Designing a Minibinder Against a RimI-like Acetylase

The surface covered by the binder spans helices, neighboring strands and loops of a ribosomal protein S18 acetylase RimI-like enzyme from Nonomuraea. It mixes charged side chains with aromatic ones, and the binder is a helical protein of 77 residues. All structures and binding outcomes here come from computation rather than measurement.

Target sequence: MDIRPVEPADLPALVDLACTVFGPFYLDSFRPVVGETVFANRHGDWKGDYRRHLAGVHDPANGKFAAAAFVDDQLAGFVGWVVQESERHGEIDILAVTPGHRRLGLGRALLEHAMTQIKATGKVEMVSIGTGGDAFHAPARALYESFGFTPFPQVNYTRAI

Starting binder sequence: MTDREIIERLKRAIRRMTFSHVQDLKFRLKNGLDVIGPGMLAYLTAEEIREMARRPEEEVRRAIEAALAAVEEELER

Structure prediction before any mutation:
């Protein structure tokens, strides 16, 4: 397994991976629960959201960093993180691992890489990760808790009118 | 600070935001909600916050909307 900084040429593969990994959340977990009106309002262009965000996911001049993991020269996952020096705060922005490479430890290795890079700055005193409380995000919650992150749950309520 | 300078400061802030913070900002803008929430505040300096506080709320909203549109246009290139 090889982990390296994201490069511009990786962008199409990163977008495809993100849409593959997160698509089931939007289409199978969120949309059926909240209904078409709420879904269209909040996430109607979710693929475009990923495309635009990932175009700038590794942008050190703006405190945004990303690394990609390759297994047998194929993209297997990536992690993005943010360093906000004025707040002494690091945040894990996005973490995605291909379903076809569901090896124990790839998500952990990517998260460990991001944590190591954040700590190496010497400029951060706390790190946060946001994730959902739904069934789709259960593996992510388990991973983060295994790293010593303490959950503080929040709930969002919506309805159409 | 000039209107142009404020927009450039807001663009810098938006470029630093996480995926979830940008999604929240878009939701707030689309629905006419307060756009300067805890997520947005994390990306502004004290000077920028003071400058935003001096201006009419609708003027700040329009500047944020313009800055977001500009950043997204840059990312689409």
């Amino acid at each position: 397994m090889d982990i390296r900084p994201v490069e511009p040429a990786d962008l199409p593969a990163l977008v495809d991976l993100a849409c593959t990994v997160f698509g089931p959340f939007y289409l199978d977990s969120f949309r059926p629960v909240v209904g078409e009106t709420v879904f269209a309002n909040r996430h109607g262009d979710w693929k475009g959201d990923y495309r635009r965000h990932l175009a700038g996911v590794h942008d050190p001049a703006n405190g945004k960093f990303a690394a990609a993991a390759f297994v047998d020269d194929q993209l297997a996952g990536f992690v993005g993180w943010v360093v906000q020096e004025s707040e002494r705060h690091g945040e894990i922005d996005i973490l995605a691992v291909t379903p076809g490479h569901r090896r124990l430890g790839l998500g952990r290795a990517l998260l460990e890489h991001a944590m190591t890079q954040i700590k190496a700055t010497g400029k951060v005193e706390m790190v946060s990760i946001g994730t959902g409380g739904d069934a789709f995000h259960a593996p992510a919650r388990a991973l983060y808790e295994s790293f010593g992150f303490t959950p503080f749950p929040q709930v969002n309520y919506t309805r159409a009118i | 600070m000039t209107d142009r300078e404020i927009i450039e400061r807001l663009k810098r802030a938006i470029r630093r935001m996480t995926f979830s913070h940008v999604q929240d900002l878009k939701f707030r803008l689309k629905n006419g909600l307060d756009v300067i929430g805890p997520g947005m505040l994390a990306y502004l300096t004290a000077e920028e916050i003071r400058e935003m506080a001096r201006r009419p709320e609708e003027e700040v909203r329009r500047a944020i909307e313009a800055a977001l549109a500009a950043v997204e246009e840059e990312l689409e290139r």

In the starting model, binder T18 lies against target V82, E91 and D93, and binder F19 against target D49, Y50 and H53. The binder's second helix runs past target N41, R42 and H43, while its last helix meets target R51 and R52. Each variant is made from, and compared with, the parent sequence, meaning the best design so far. Replacements always refer to the binder.

Predicted affinity following F27I turns out essentially unchanged. Isoleucine rests against target R42 as phenylalanine does, so this second-helix position appears not to need an aromatic ring. The parent sequence stays.

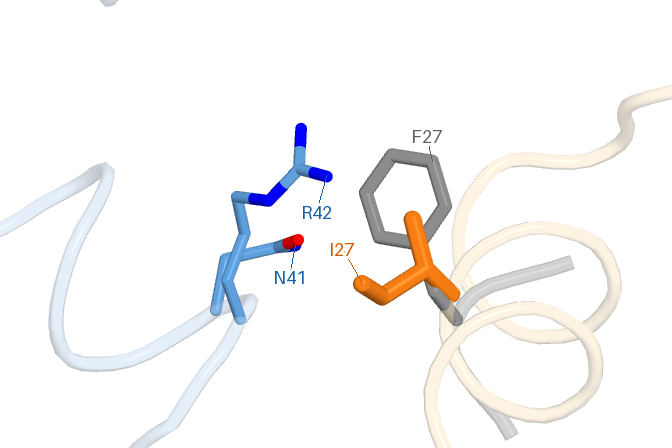
F27I near target N41 and R42, with the old side chain gray, the new one orange and target residues blue. Throughout, dashed lines are the polar contacts of just the one model drawn; the text follows the consensus of the predictions, so the two can differ.

Variant M17Y/A42G is predicted to lower affinity sharply and is dropped. In the parent sequence, the backbones of binder M17 and A42 hydrogen-bond to target K64 and Q84, respectively. The variant has no reliable pose. A bulkier loop residue or a helix-loosening glycine could be responsible.

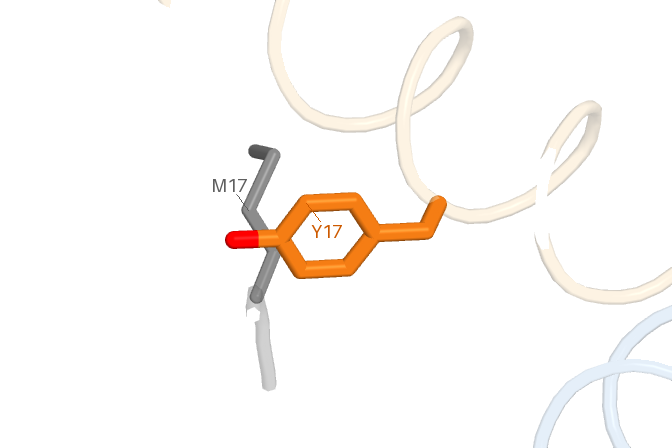
M17Y laid onto the parent pose, with no target residue close enough to draw.

Once R16Q is made, the modeled interaction is preserved, and the parent sequence stays. Glutamine at this first-helix position still leans on target N62 but lacks arginine's hydrogen bond to its backbone, which therefore seems dispensable.

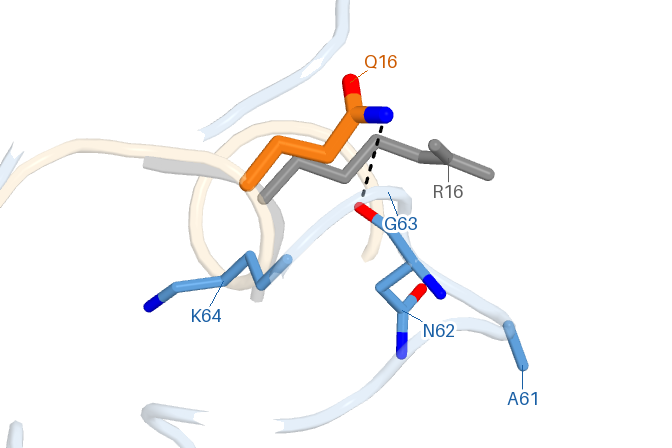
R16Q beside target A61, N62, G63 and K64.

K26L/F27L is likely a far poorer binder than the parent sequence and is discarded. No dependable pose emerges. Leucine cannot reproduce the salt bridge from binder K26 to target D49, a plausible cause given the tolerance already seen at position 27, although K26L is not tested alone.

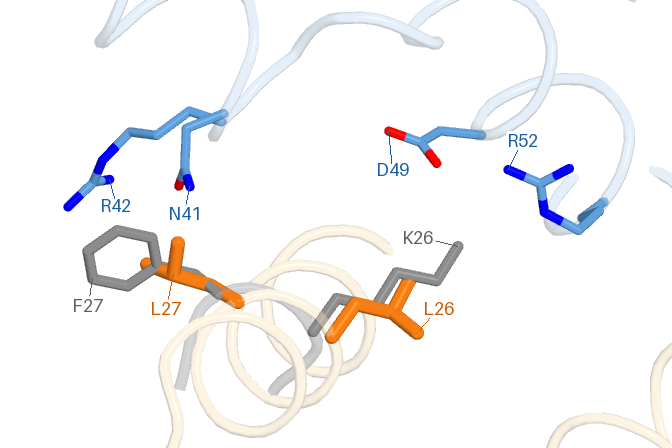
K26L/F27L with target N41, R42, D49 and R52.

The binder bearing F27Q is expected to hold the target about as well as the parent sequence, which stays. Even polar glutamine lies against target R42. Nearby, binder Q23 trades its hydrogen bond to target H43 for one to D49.

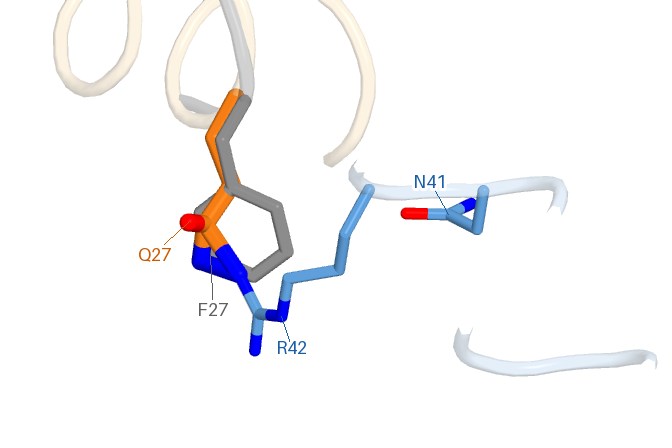
F27Q beside target N41 and R42.

Computed affinity following H21Q turns out higher. Both histidine and glutamine only graze target E91, so the gain may come from how the second helix settles. Binder F19 now reaches target I94, while binder Q23 and K30 add hydrogen bonds to target D49 and the A40 backbone, respectively. This variant becomes the parent sequence.

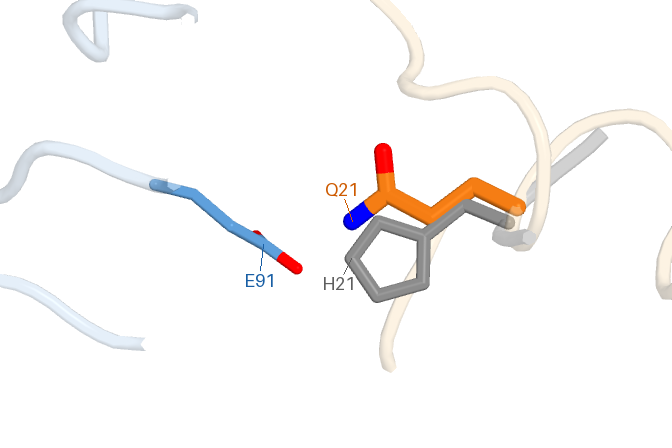
H21Q near target E91.

Variant T18R is classed as strongly affinity-lowering in the prediction and is dropped. Arginine forms a salt bridge with target E91 but gives up threonine's contact with V82, and binder F19 loses target I94. The loop site probably suits a compact side chain, and an attractive charge does not make up for a poorer fit.

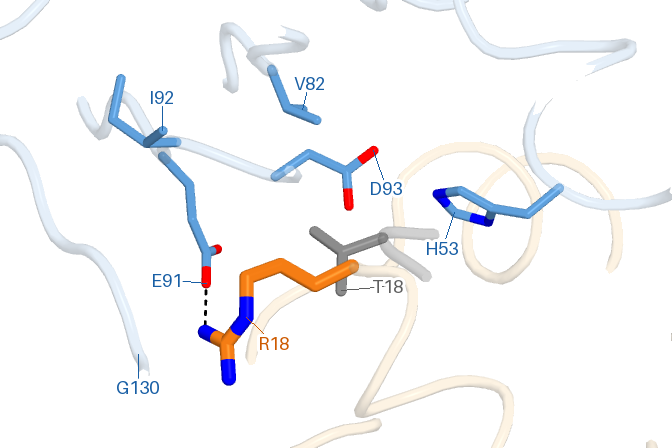
T18R among target H53, V82, E91 and D93.

Once E72S is made, predicted binding remains at about the parent level. The short serine in the last helix loses glutamate's salt bridge and most of its contact with target R52. That pairing seems to add little, perhaps because binder E76 also engages R52. The replacement is not kept.

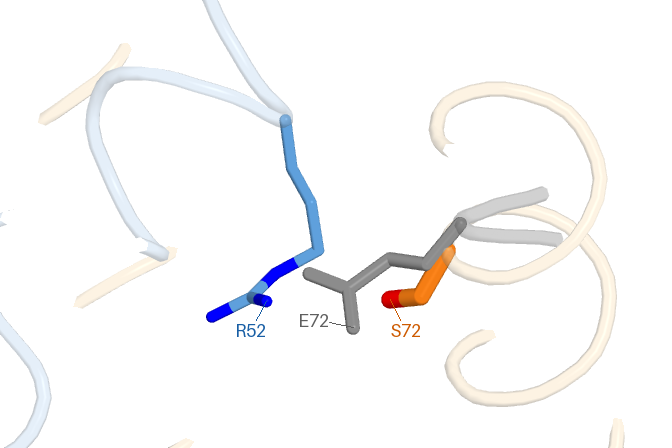
E72S near target R52.

F19Y likely makes a poorer binder and is set aside. The added hydroxyl hydrogen-bonds to target Y26, and the ring retains target D49, Y50 and H53, but contact with I94 disappears. Accommodating a polar tip in this enclosed site may cost more than the new bond returns.

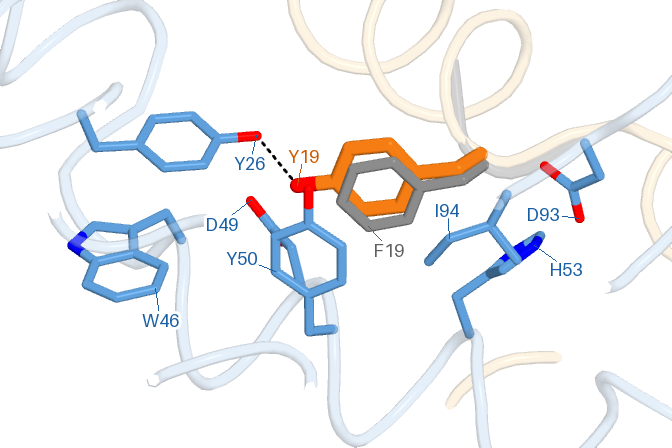
F19Y among target Y26, D49, Y50, H53, D93 and I94.

The binder bearing M17E/F19Y is expected to bind far worse than the parent sequence and is discarded. The model cannot place it with confidence. Binder M17 only brushes target H53 and K64 in the parent, yet the decline exceeds that of F19Y alone, suggesting that glutamate in this loop adds to the damage.

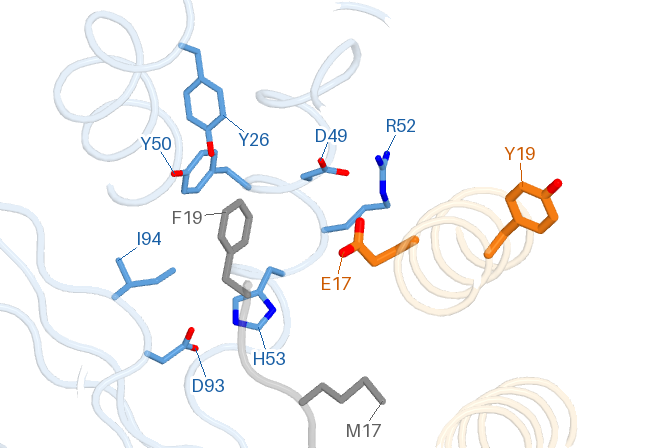
M17E/F19Y laid onto the parent pose, near target Y26, D49, Y50, H53 and D93.

Predicted affinity following F27Q/E76Y turns out much lower, and the pair is dropped. Binder Q27 gains a hydrogen bond to target N41. Binder Y76 lies against target R51 and R52 but cannot form glutamate's salt bridges with them. Since F27Q was neutral in an earlier parent, suspicion falls on the change at 76.

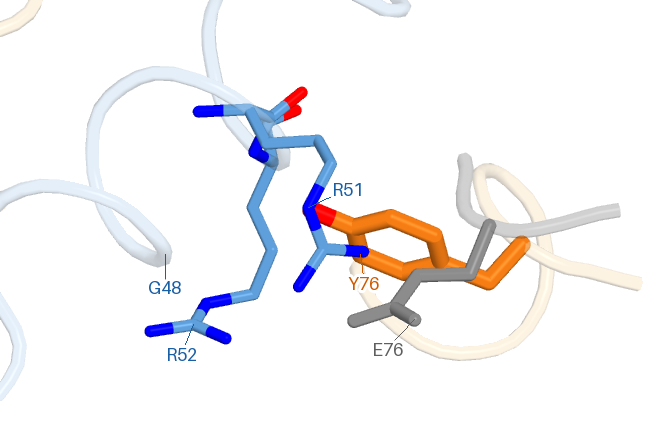
E76Y beside target G48, R51 and R52.

Variant F27H/E76Q is predicted to be affinity-lowering and is also dropped. Histidine adds a hydrogen bond to target R42, while glutamine loses both salt bridges and scarcely reaches target R52. The replacements are not separated, but the result again fits a preference for negative charge at binder position 76.

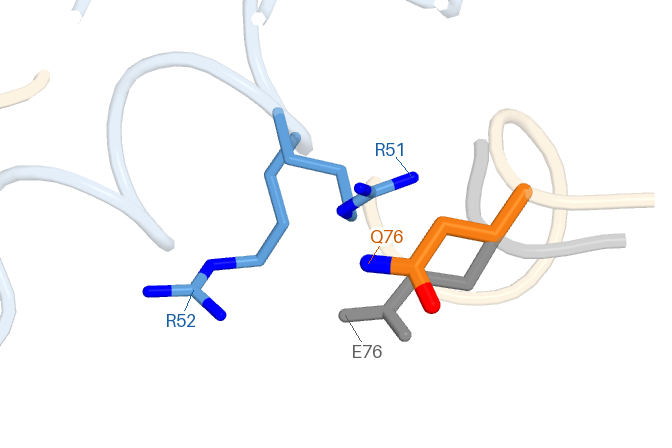
E76Q near target R51 and R52.

Once I64A/A70E is made, the modeled interaction is strengthened. Neither position in the binder's last helix touches the target steadily, before or after, and hydrogen bonds from binder R16 and Q23 are lost. The contacts do not explain the gain, and neither replacement can be credited alone. Both join H21Q in the parent sequence.

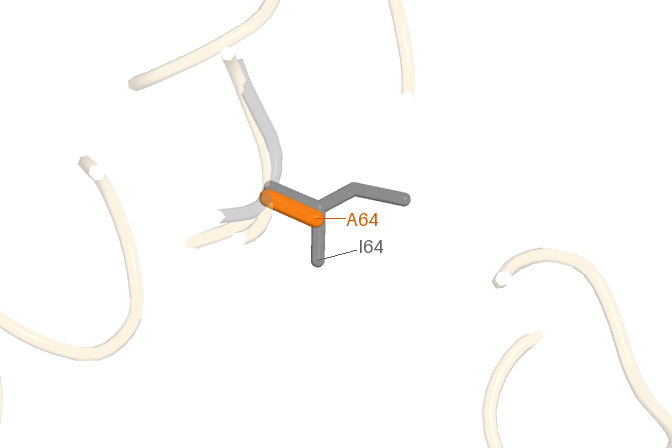
I64A, with no target residue close enough to draw.

R16K/F27L is likely on par with the parent sequence, which stays. Lysine keeps the contact with target N62, and leucine the one with target R42. This tolerance of F27L strengthens the inference that K26L caused the earlier loss.

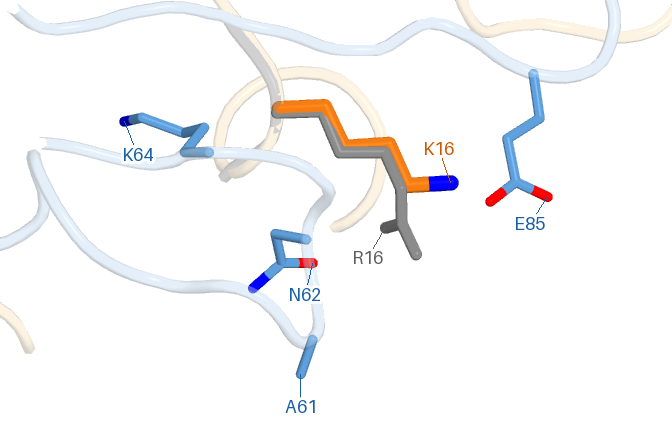
R16K near target A61, N62, K64 and E85.

The binder bearing V22Y is expected to grip the target better than the parent sequence. Valine in the second helix hardly reaches target H53, whereas the longer tyrosine rests against target D49 and hydrogen-bonds to R52. Binder Q23 also engages D49, and the binder M17 backbone bonds to target K64. These gains apparently outweigh binder E76 releasing target R52 while keeping R51. V22Y enters the parent sequence.

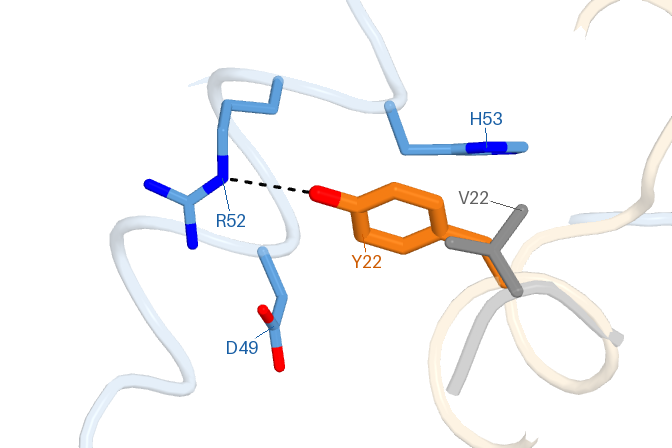
V22Y with target D49, R52 and H53.

Computed affinity following R16L/M17W turns out much lower, and the pair is discarded. Leucine only skims target N62 and its neighbors. Tryptophan keeps the backbone bond to target K64, but the binder shifts, separating its F19 from target I94 and its Q23 from target D49. Either replacement could disturb the seating of the loop.

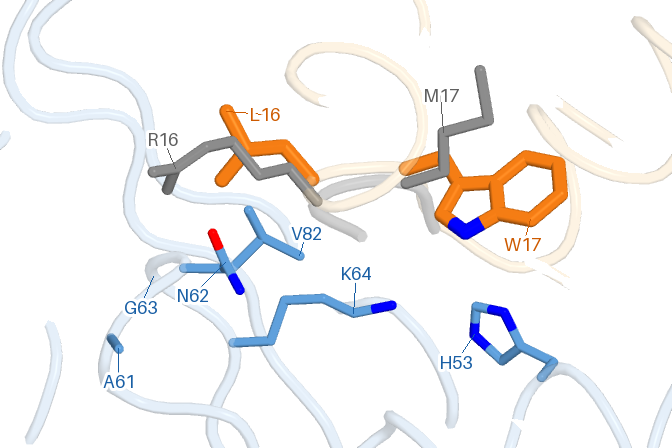
R16L/M17W near target H53, N62, K64 and V82.

The best design overall is H21Q/V22Y/I64A/A70E. It has a confidently modeled interface and is predicted to bind far better than the starting design.

Final binder sequence: MTDREIIERLKRAIRRMTFSQYQDLKFRLKNGLDVIGPGMLAYLTAEEIREMARRPEEEVRRAAEAALAEVEEELER

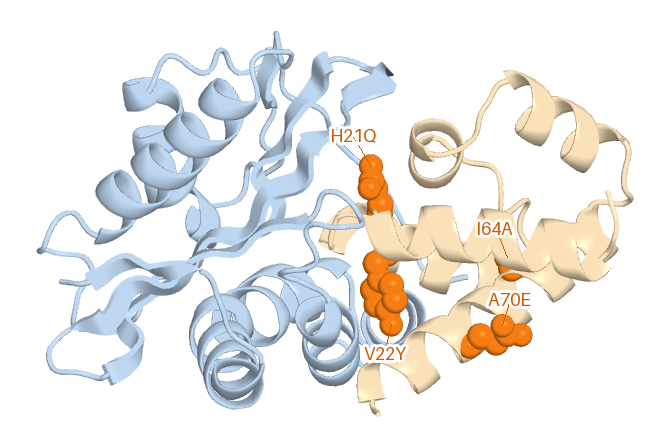
The final complex, with the target pale blue, the binder pale orange and side chains that differ from the start as orange spheres.

For this target, the predictions favor a compact threonine at binder position 18 against target V82, E91 and D93, followed by phenylalanine at 19 reaching target Y50, H53 and I94. They favor glutamine at 21 and a tyrosine at 22 that spans target D49 and R52. Binder Q23 and K26 also engage D49, while K30 and N31 bond to target N41. The paired replacements suggest keeping the positive charge at 26 and the negative charge at 76, opposite target R51. Away from the interface, A64 and E70 are favored as a pair.

Binder position 27 accepts varied side chains, 16 accepts glutamine or lysine, and 72 can do without its charge. The predictions argue against arginine at 18 and tyrosine at 19, although each adds a polar contact. They also counsel keeping binder M17, since every variant that alters it fares much worse, though always alongside another replacement.